The target is an archaeal methylated-DNA-[protein]-cysteine S-methyltransferase DNA binding domain-containing protein: MYKITTEDERKLAKLGAYQQAILRLLAEVPKGKVTTYGDLAKELSKRDTNWSPFASRAVGTTMRNNPCGPQIPCHRVIKSDGTVGNFRGGAKGAVEEKIAMLKDEGVTVRRGKIDLMDFRHKFKK

The starting binder is a 115-residue nanobody (VHH): QLQLVESGGGLVQAGGSMRLSCAASRNIANYYMGWHRQAPGKQRELVAKIEGDSGGYADSVKGRFTISRDNTKNTVYLQMNSLKVEDTAVYYCAALSETSDSVYWGQGTQVTVSS

Computed backbone of the complex, before any changes:
Amino acid sequence: MYKITTEDERKLAKLGAYQQAILRLLAEVPKGKVTTYGDLAKELSKRDTNWSPFASRAVGTTMRNNPCGPQIPCHRVIKSDGTVGNFRGGAKGAVEEKIAMLKDEGVTVRRGKIDLMDFRHKFKK
Amino acid sequence: QLQLVESGGGLVQAGGSMRLSCAASRNIANYYMGWHRQAPGKQRELVAKIEGDSGGYADSVKGRFTISRDNTKNTVYLQMNSLKVEDTAVYYCAALSETSDSVYWGQGTQVTVSS
Repeated sequence: MYKITTEDERKLAKLGAYQQAILRLLAEVPKGKVTTYGDLAKELSKRDTNWSPFASRAVGTTMRNNPCGPQIPCHRVIKSDGTVGNFRGGAKGAVEEKIAMLKDEGVTVRRGKIDLMDFRHKFKK
Repeated sequence: QLQLVESGGGLVQAGGSMRLSCAASRNIANYYMGWHRQAPGKQRELVAKIEGDSGGYADSVKGRFTISRDNTKNTVYLQMNSLKVEDTAVYYCAALSETSDSVYWGQGTQVTVSS
């Protein structure tokens, strides 16, 4: 899992509280694992009851605007049905890049899908 | 498609009580359900959530509001007690599917708390 640096802290401080919380949580997702937009929203809600578990769209926006990528690993966030989803706002070739990054990390991607039983990260606490 | 229809809003004096209902077009047993509100010029904010029978609340409403569900009627309730002028907002019912990223929203019901 990624340890947030002082430089990362400077970049994060420019974001709203929810965006900072999402990115700090995402940093816990290790190489070779994935999470989902919904899982991030739900886990934050478990840690702080003021955060909405219904905010998966806001998670998506935060991924698109991640100032600490790829070290804070927005490429490890996929859809809950196992499909890889968009990357870099849907830029040409971006989904292929996301898949290549995941494969390099040891995640199996078949026809744009990942088996969540094998690769879904389980948050602790 | 899941459709959600809120009802029970209206005008109420500060200190009063009101109960909102959210009728779903089909079975909600496998959904996270919740209530959000949006005051004029403000962002939509979580009020209450329920997973199974376990409710969670925003700090601003804790102790005053109670969320509950009746899966046999496909309905979620928000009991609002000790209402304050600051509770004035449009209240939206929301449902989140555990098996997809899909979130469904109702059209909202206005709650106006007068001093």

Numbering is sequential along each chain, without an antibody scheme. The site includes target K42 and S45 in a helical stretch, a loop running from D48 to F54, and another loop around S80. At the start, binder Y32, H36, L46, A94, L96 and V103 gather around target F54, while binder H36, K49, Y57, D59 and D101 supply hydrogen bonds.

All structures and binding outcomes here are computed, not measured. Each round makes one swap in the incumbent, the best design so far, and is judged against it.

## Round 1: D101->T

Q: Should I expect D101->T in CDR3 to leave binding intact, or change it?

A: Change it, much for the worse, by prediction. The aspartate hydrogen-bonds to target S80 through both its side chain and its backbone. With threonine, the binder has no reliable placement on the target, possibly because a neutral, branched side chain cannot reproduce the carboxylate's bonds.

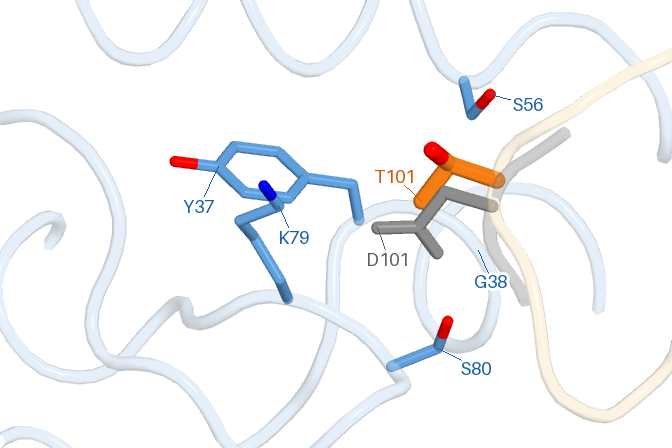
D101->T, with the old side chain gray, the new one orange, and target Y37, G38, S56, K79 and S80 blue. Each close-up shows one of several predicted models, with close polar atoms joined by dashes; some don't hold up in repeat predictions, and the text doesn't count them.

## Round 2: Y57->H

Q: Does the Y57->H variant in CDR2 enhance binding?

A: No, predicted binding is essentially unaltered. Y57 bonds to target T49 through its backbone, whereas histidine only grazes that residue. The bond appears dispensable, and the incumbent stays.

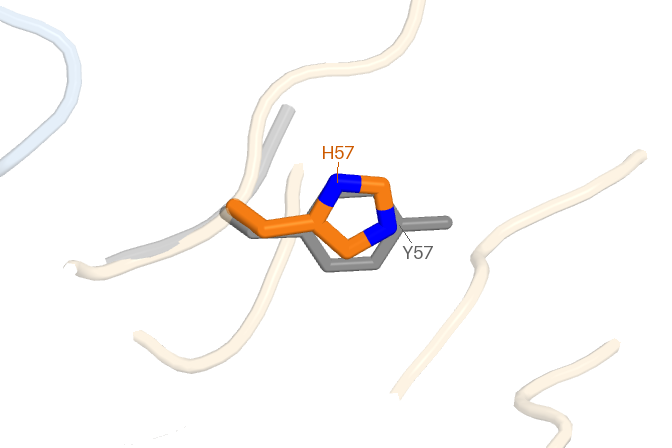
Y57->H, with no target residue near enough to draw.

## Round 3: L96->V

Q: Can you estimate whether L96->V in CDR3 improves, impairs, or maintains binding?

A: It likely improves it, by a large predicted margin. Leucine rests against target K42, P53 and F54, and the shorter valine gives up P53. Binder K49 gains bonds to the backbone of target T49 and W51, while binder H36 and D59 lose theirs to target S52 and N50. A smaller hydrophobic group may let the surfaces settle together more comfortably. V96 is carried forward.

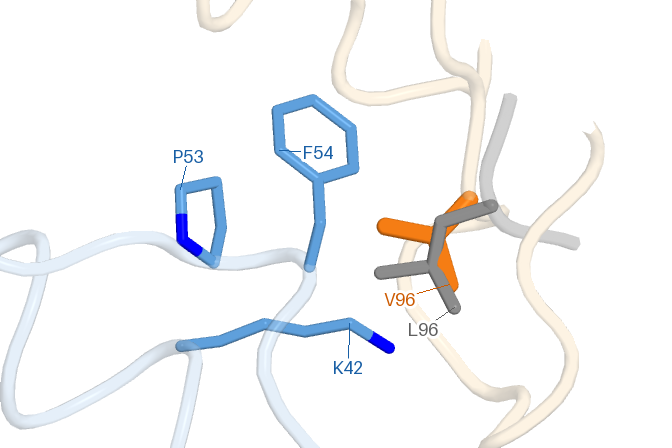
L96->V beside target K42, P53 and F54.

## Round 4: S97->G

Q: Should I expect S97->G in CDR3 to preserve binding, or change it?

A: Change it, for the better, in the prediction. Both residues bond to target K42 through their backbone. Elsewhere, binder H36 and D59 recover bonds to target S52 and N50, and binder D101 meets target K79. The unchanged local contact does not explain the gain. G97 joins the incumbent.

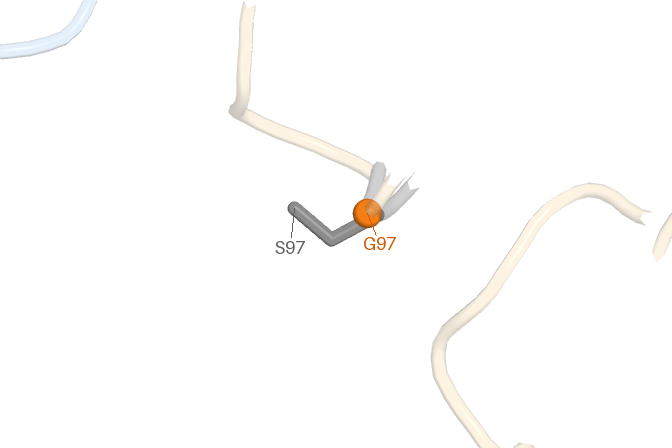
S97->G, with no target residue within drawing range.

## Round 5: V96->L

Q: Does restoring leucine with V96->L enhance binding?

A: No, it sharply reduces predicted binding. Either residue contacts target K42 and F54, but with leucine, binder T99 loses its backbone bond to target R120. Together with round 3, this suggests that the extra bulk disturbs how CDR3 sits, whether serine or glycine follows it.

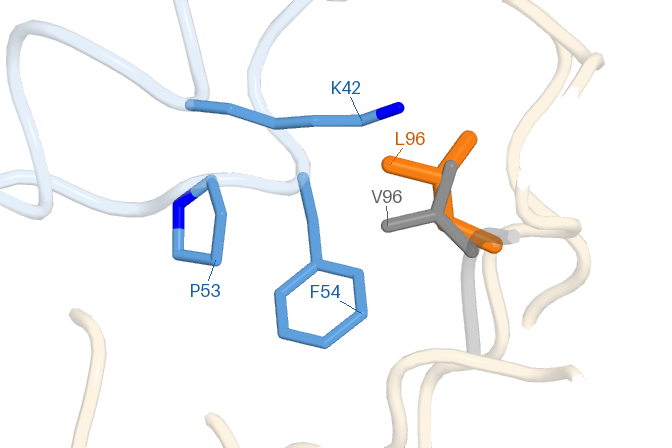
V96->L beside target K42, P53 and F54.

## Round 6: Y32->W

Q: Is Y32->W in CDR1 likely to improve, impair, or maintain binding?

A: It is predicted to improve it. Tryptophan keeps tyrosine's contacts with target K42, P53 and F54 and reaches K46 too. Its broader ring plausibly suits this surface of rings and lysine hydrocarbon stems. Binder Y57 and D59 also gain bonds to target T49 and N50, while binder K49 loses those to target T49 and W51. The incumbent now carries W32, V96 and G97.

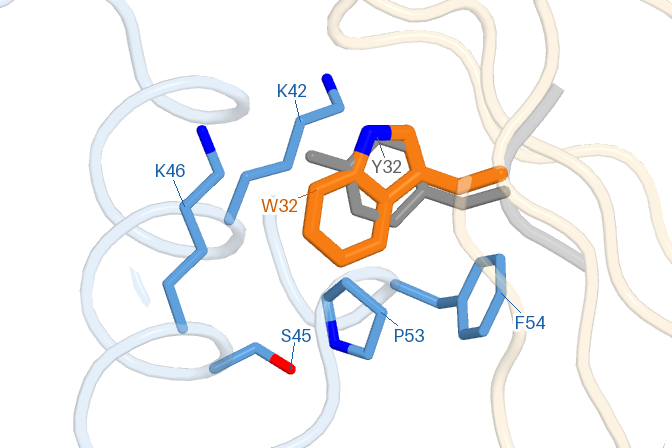
Y32->W among target K42, S45, K46, P53 and F54.

## Round 7: E98->P

Q: Should I expect E98->P in CDR3 to leave binding intact, or change it?

A: Change it, for the worse, as modelled. The E98 backbone bonds to target K42, whereas proline only brushes target D39 and K42. Its ring restricts backbone geometry and may turn the loop away from the bonding position.

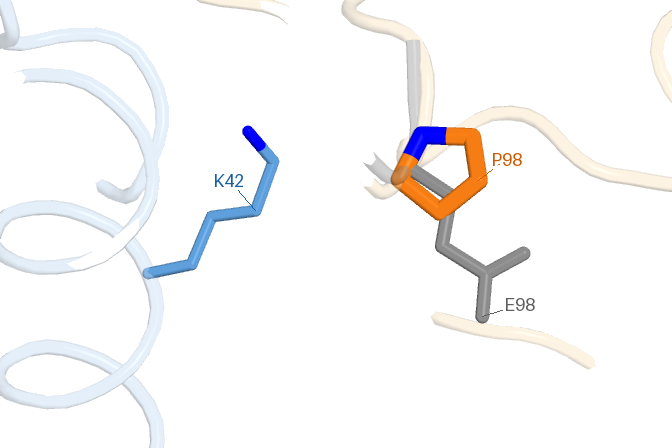
E98->P next to target K42.

## Round 8: V103->W

Q: Does the V103->W variant in CDR3 enhance binding?

A: No, computed binding falls steeply. Valine touches only target F54. Tryptophan adds target Y37, G38 and S56, plus a bond to the P53 backbone. However, binder D101 loses bonds to target S56 and S80, and binder Y57 loses its bond to target T49. The large ring seems to intrude where D101 docks, costing more than its new contacts return.

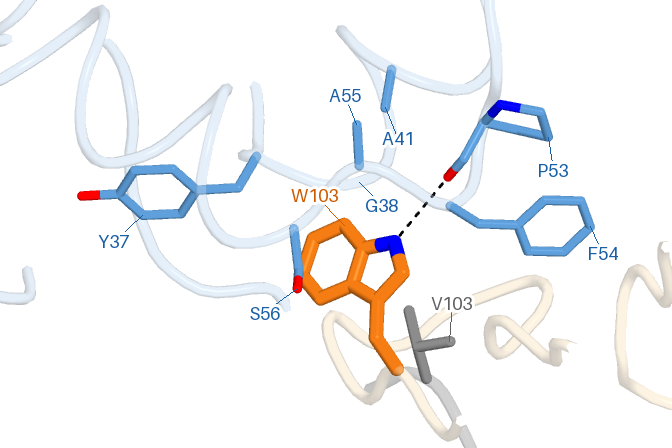
V103->W with target residues including Y37, G38, P53, F54 and S56.

## Round 9: T99->R

Q: Would you estimate that T99->R in CDR3 improves, impairs, or maintains binding?

A: It likely maintains it, with little predicted difference. The backbone bond to target R120 survives. The new arginine also lies against R120, bringing two positive charges together, so added packing and repulsion may cancel. The incumbent keeps T99.

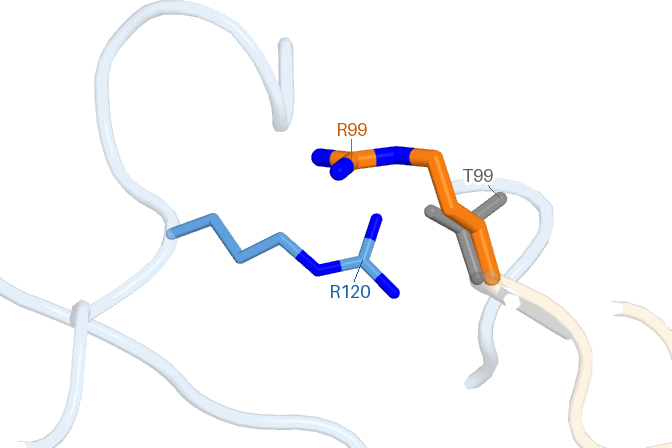
T99->R next to target R120.

## Round 10: D101->L

Q: Should I expect D101->L to leave binding as it is, or change it?

A: Change it, with a large predicted loss. In the incumbent, D101 nestles against target Y37, K79 and S80 and hydrogen-bonds with G38, S56 and S80. The leucine variant yields no trustworthy bound arrangement. Leucine has a roughly similar shape but a nonpolar side chain, so this result, like round 1, points to a need for the carboxylate.

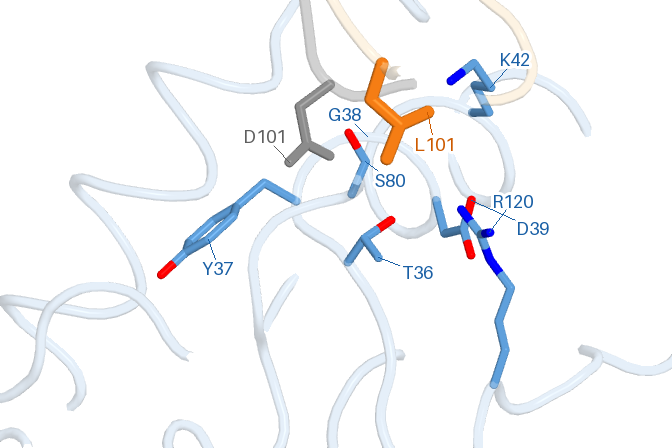
D101->L, overlaid on the incumbent's pose, with target residues including Y37, G38 and S80.

## Round 11: S100->Y

Q: Does the S100->Y variant in CDR3 enhance binding?

A: No, it is predicted to reduce binding greatly. Serine's backbone bond to target K42 disappears, and tyrosine makes only glancing contact with target K42 and S80. Binder W32 also parts from target F54, suggesting that bulk here unsettles the central packing.

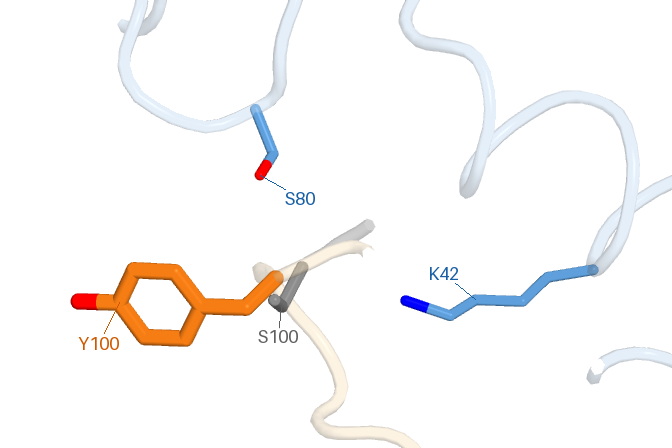
S100->Y near target K42 and S80.

## Round 12: S100->Q

Q: Is S100->Q likely to improve, impair, or maintain binding?

A: It is expected to impair it. Glutamine preserves the backbone bond to target K42, but binder Y57 and D59 lose bonds to target T49 and N50. The longer side chain may nudge the binder enough to loosen another part of the interface.

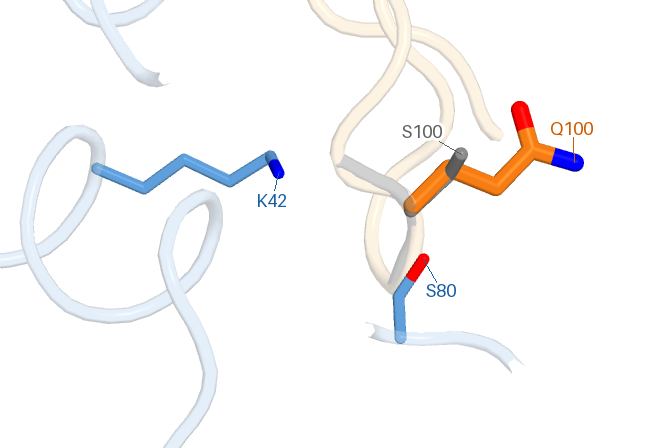
S100->Q near target K42 and S80.

## Round 13: Y57->K

Q: Should I expect Y57->K to leave binding intact, or change it?

A: Leave it about intact, by prediction. Lysine gives up the backbone bond to target T49 and finds no lasting partner. Binder D59 loses its bonds to target N50, while binder K49 gains bonds to the backbone of target D48, T49 and W51. This target loop apparently accepts alternative bonding patterns. The incumbent keeps Y57.

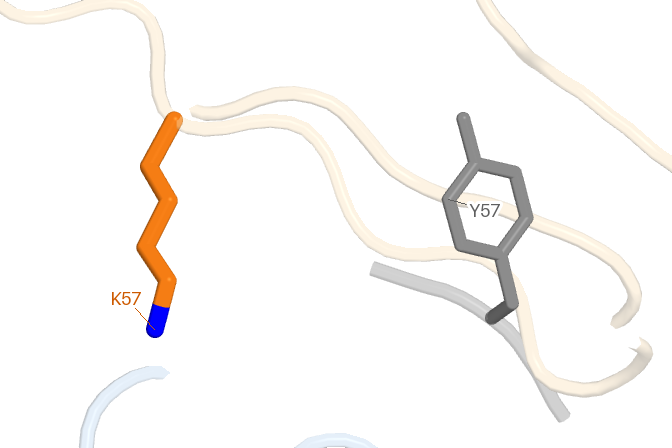
Y57->K, with the old binder overlaid on the new pose and no target residue close enough to draw.

## Round 14: G34->Y

Q: Does the G34->Y variant in CDR1 enhance binding?

A: No, modelled binding is far weaker. Glycine scarcely reaches target F54, while tyrosine presses on both P53 and F54. The binder shifts, however, and its W32 loses contact with target K42, K46 and P53. The room left by glycine is probably needed for a close approach.

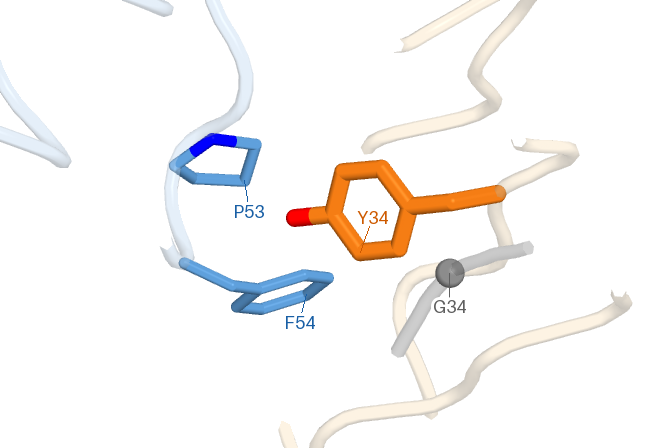
G34->Y beside target P53 and F54.

## Round 15: W32->E

Q: Can you estimate whether W32->E improves, impairs, or maintains binding?

A: It likely impairs it, and the predicted loss is large. Glutamate forms a salt bridge with target K42 and still touches P53, but gives up K46 and F54. Binder V96 and G97 also lose their hold on target K42. A charge pair seems a poor substitute for broad aromatic coverage here.

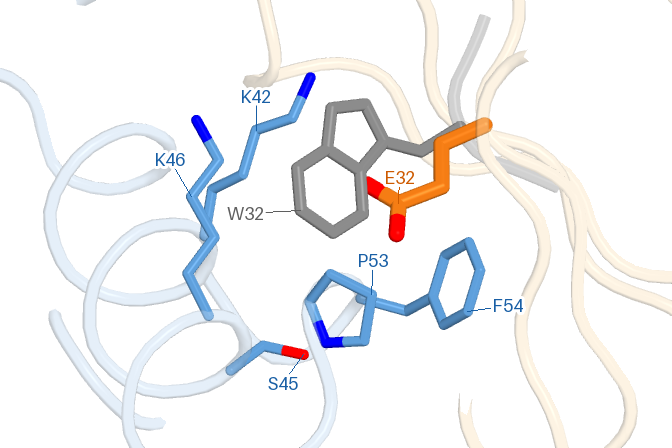
W32->E among target K42, S45, K46, P53 and F54.

## Round 16: S100->T

Q: Should I expect S100->T to preserve binding, or change it?

A: Preserve it, as the two are predicted to bind about equally. Threonine retains the backbone bond to target K42, and binder L46 gains contact with target F54. Set beside tyrosine and glutamine, this suggests that the position accommodates small side chains best. S100 stays.

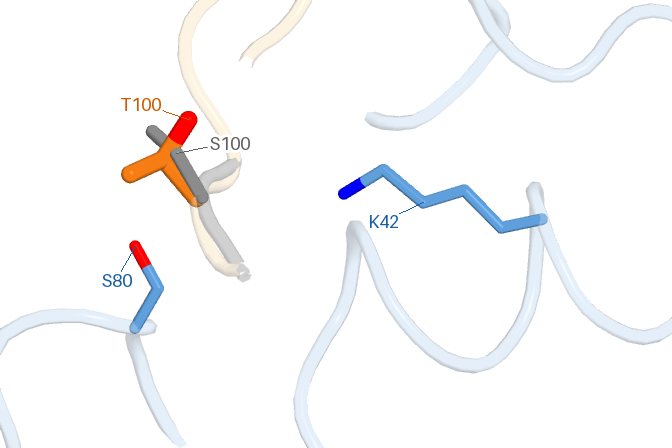
S100->T near target K42 and S80.

## Round 17: A94->F

Q: Does the A94->F variant in CDR3 enhance binding?

A: No, predicted binding drops sharply. Alanine's methyl group sits against target F54, and with phenylalanine no dependable complex emerges. Crowding is a plausible cause, though there are no new contacts to confirm it.

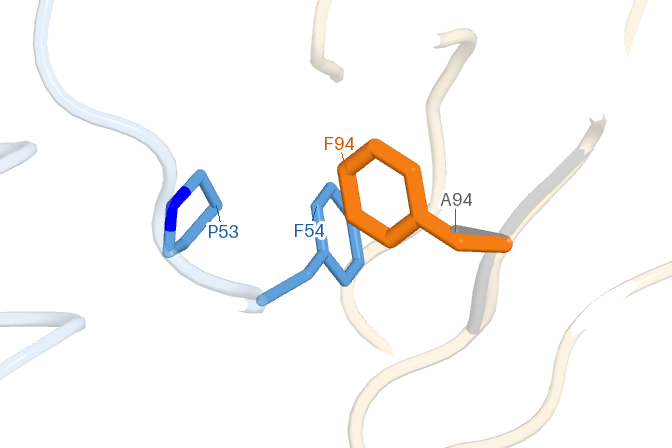
A94->F, overlaid on the incumbent's pose, beside target P53 and F54.

## Round 18: G97->E

Q: Would you estimate that G97->E improves, impairs, or maintains binding?

A: It is expected to maintain it. Glutamate makes the same backbone bond to target K42 as glycine and serine. That it is tolerated argues against attributing the gain in round 4 simply to glycine's size or flexibility. G97 stays.

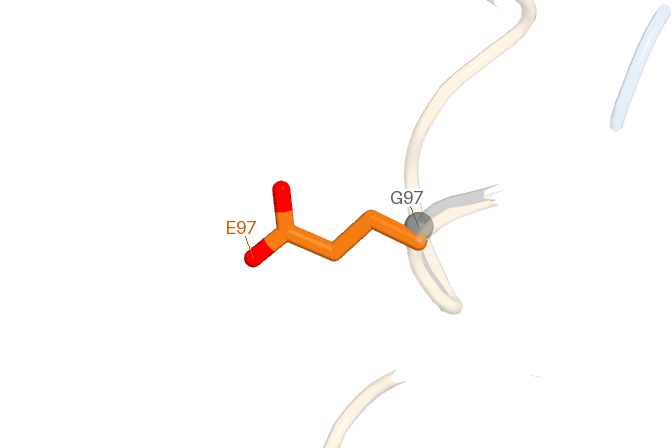
G97->E, with no target residue near enough to show.

## Round 19: K49->L

Q: Should I expect K49->L in CDR2 to leave binding intact, or change it?

A: Change it, much for the worse, as computed. Lysine bonds to the side chain and backbone of target S45 and lies along T49 and P53. Leucine keeps only the P53 contact, and binder Y57 and D59 lose their bonds to target T49 and N50. Lysine's reach and amino group appear to secure this side of the interface.

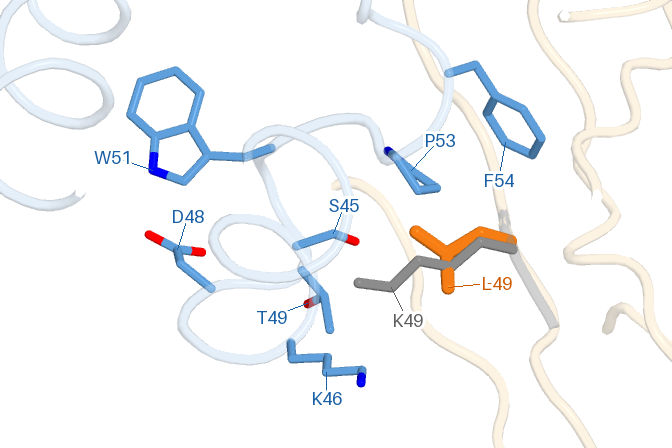
K49->L with target residues including S45, T49, W51 and P53.

## The resulting design

The best design combines Y32->W, L96->V and S97->G: QLQLVESGGGLVQAGGSMRLSCAASRNIANYWMGWHRQAPGKQRELVAKIEGDSGGYADSVKGRFTISRDNTKNTVYLQMNSLKVEDTAVYYCAAVGETSDSVYWGQGTQVTVSS

It is predicted to bind far better than the starting nanobody, and its interface is modelled with confidence.

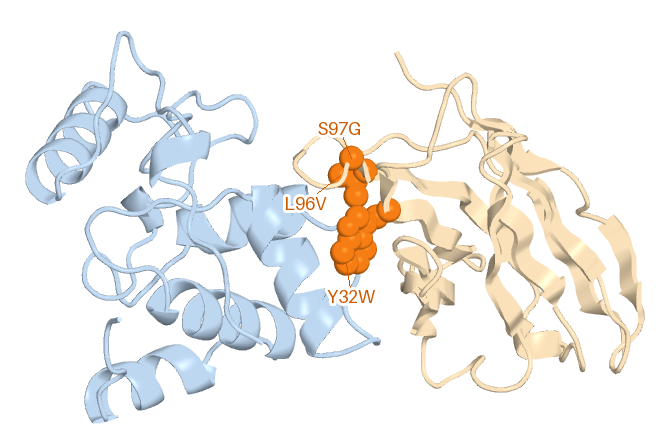
The whole final complex, with the target pale blue, the binder pale orange, and the side chains that differ from the start as orange spheres.

The predictions favor a closely fitted hydrophobic surface around target K42, P53 and F54. On the binder, that means a broad aromatic at 32, with tryptophan the best of those tried, supported by compact residues: G34, A94, V96 and V103. Binder H36 and W105 also touch target F54, though no round tests them.

They also favor two polar anchors, binder K49 reaching target S45 and binder D101 bonding with target G38, S56 and S80. Binder residues 97 to 100 hold target K42 and R120 through their backbone, apparently best with no proline at 98 and a small serine or threonine at 100. Binder position 57 tolerates histidine or lysine, 99 tolerates arginine, and 97 accepts glutamate about as well as glycine.

What the predictions disfavor is replacing either anchor, trading the aromatic at 32 for a salt bridge, or enlarging the compact residues around target F54, where added contacts can come at the expense of those their neighbors already make.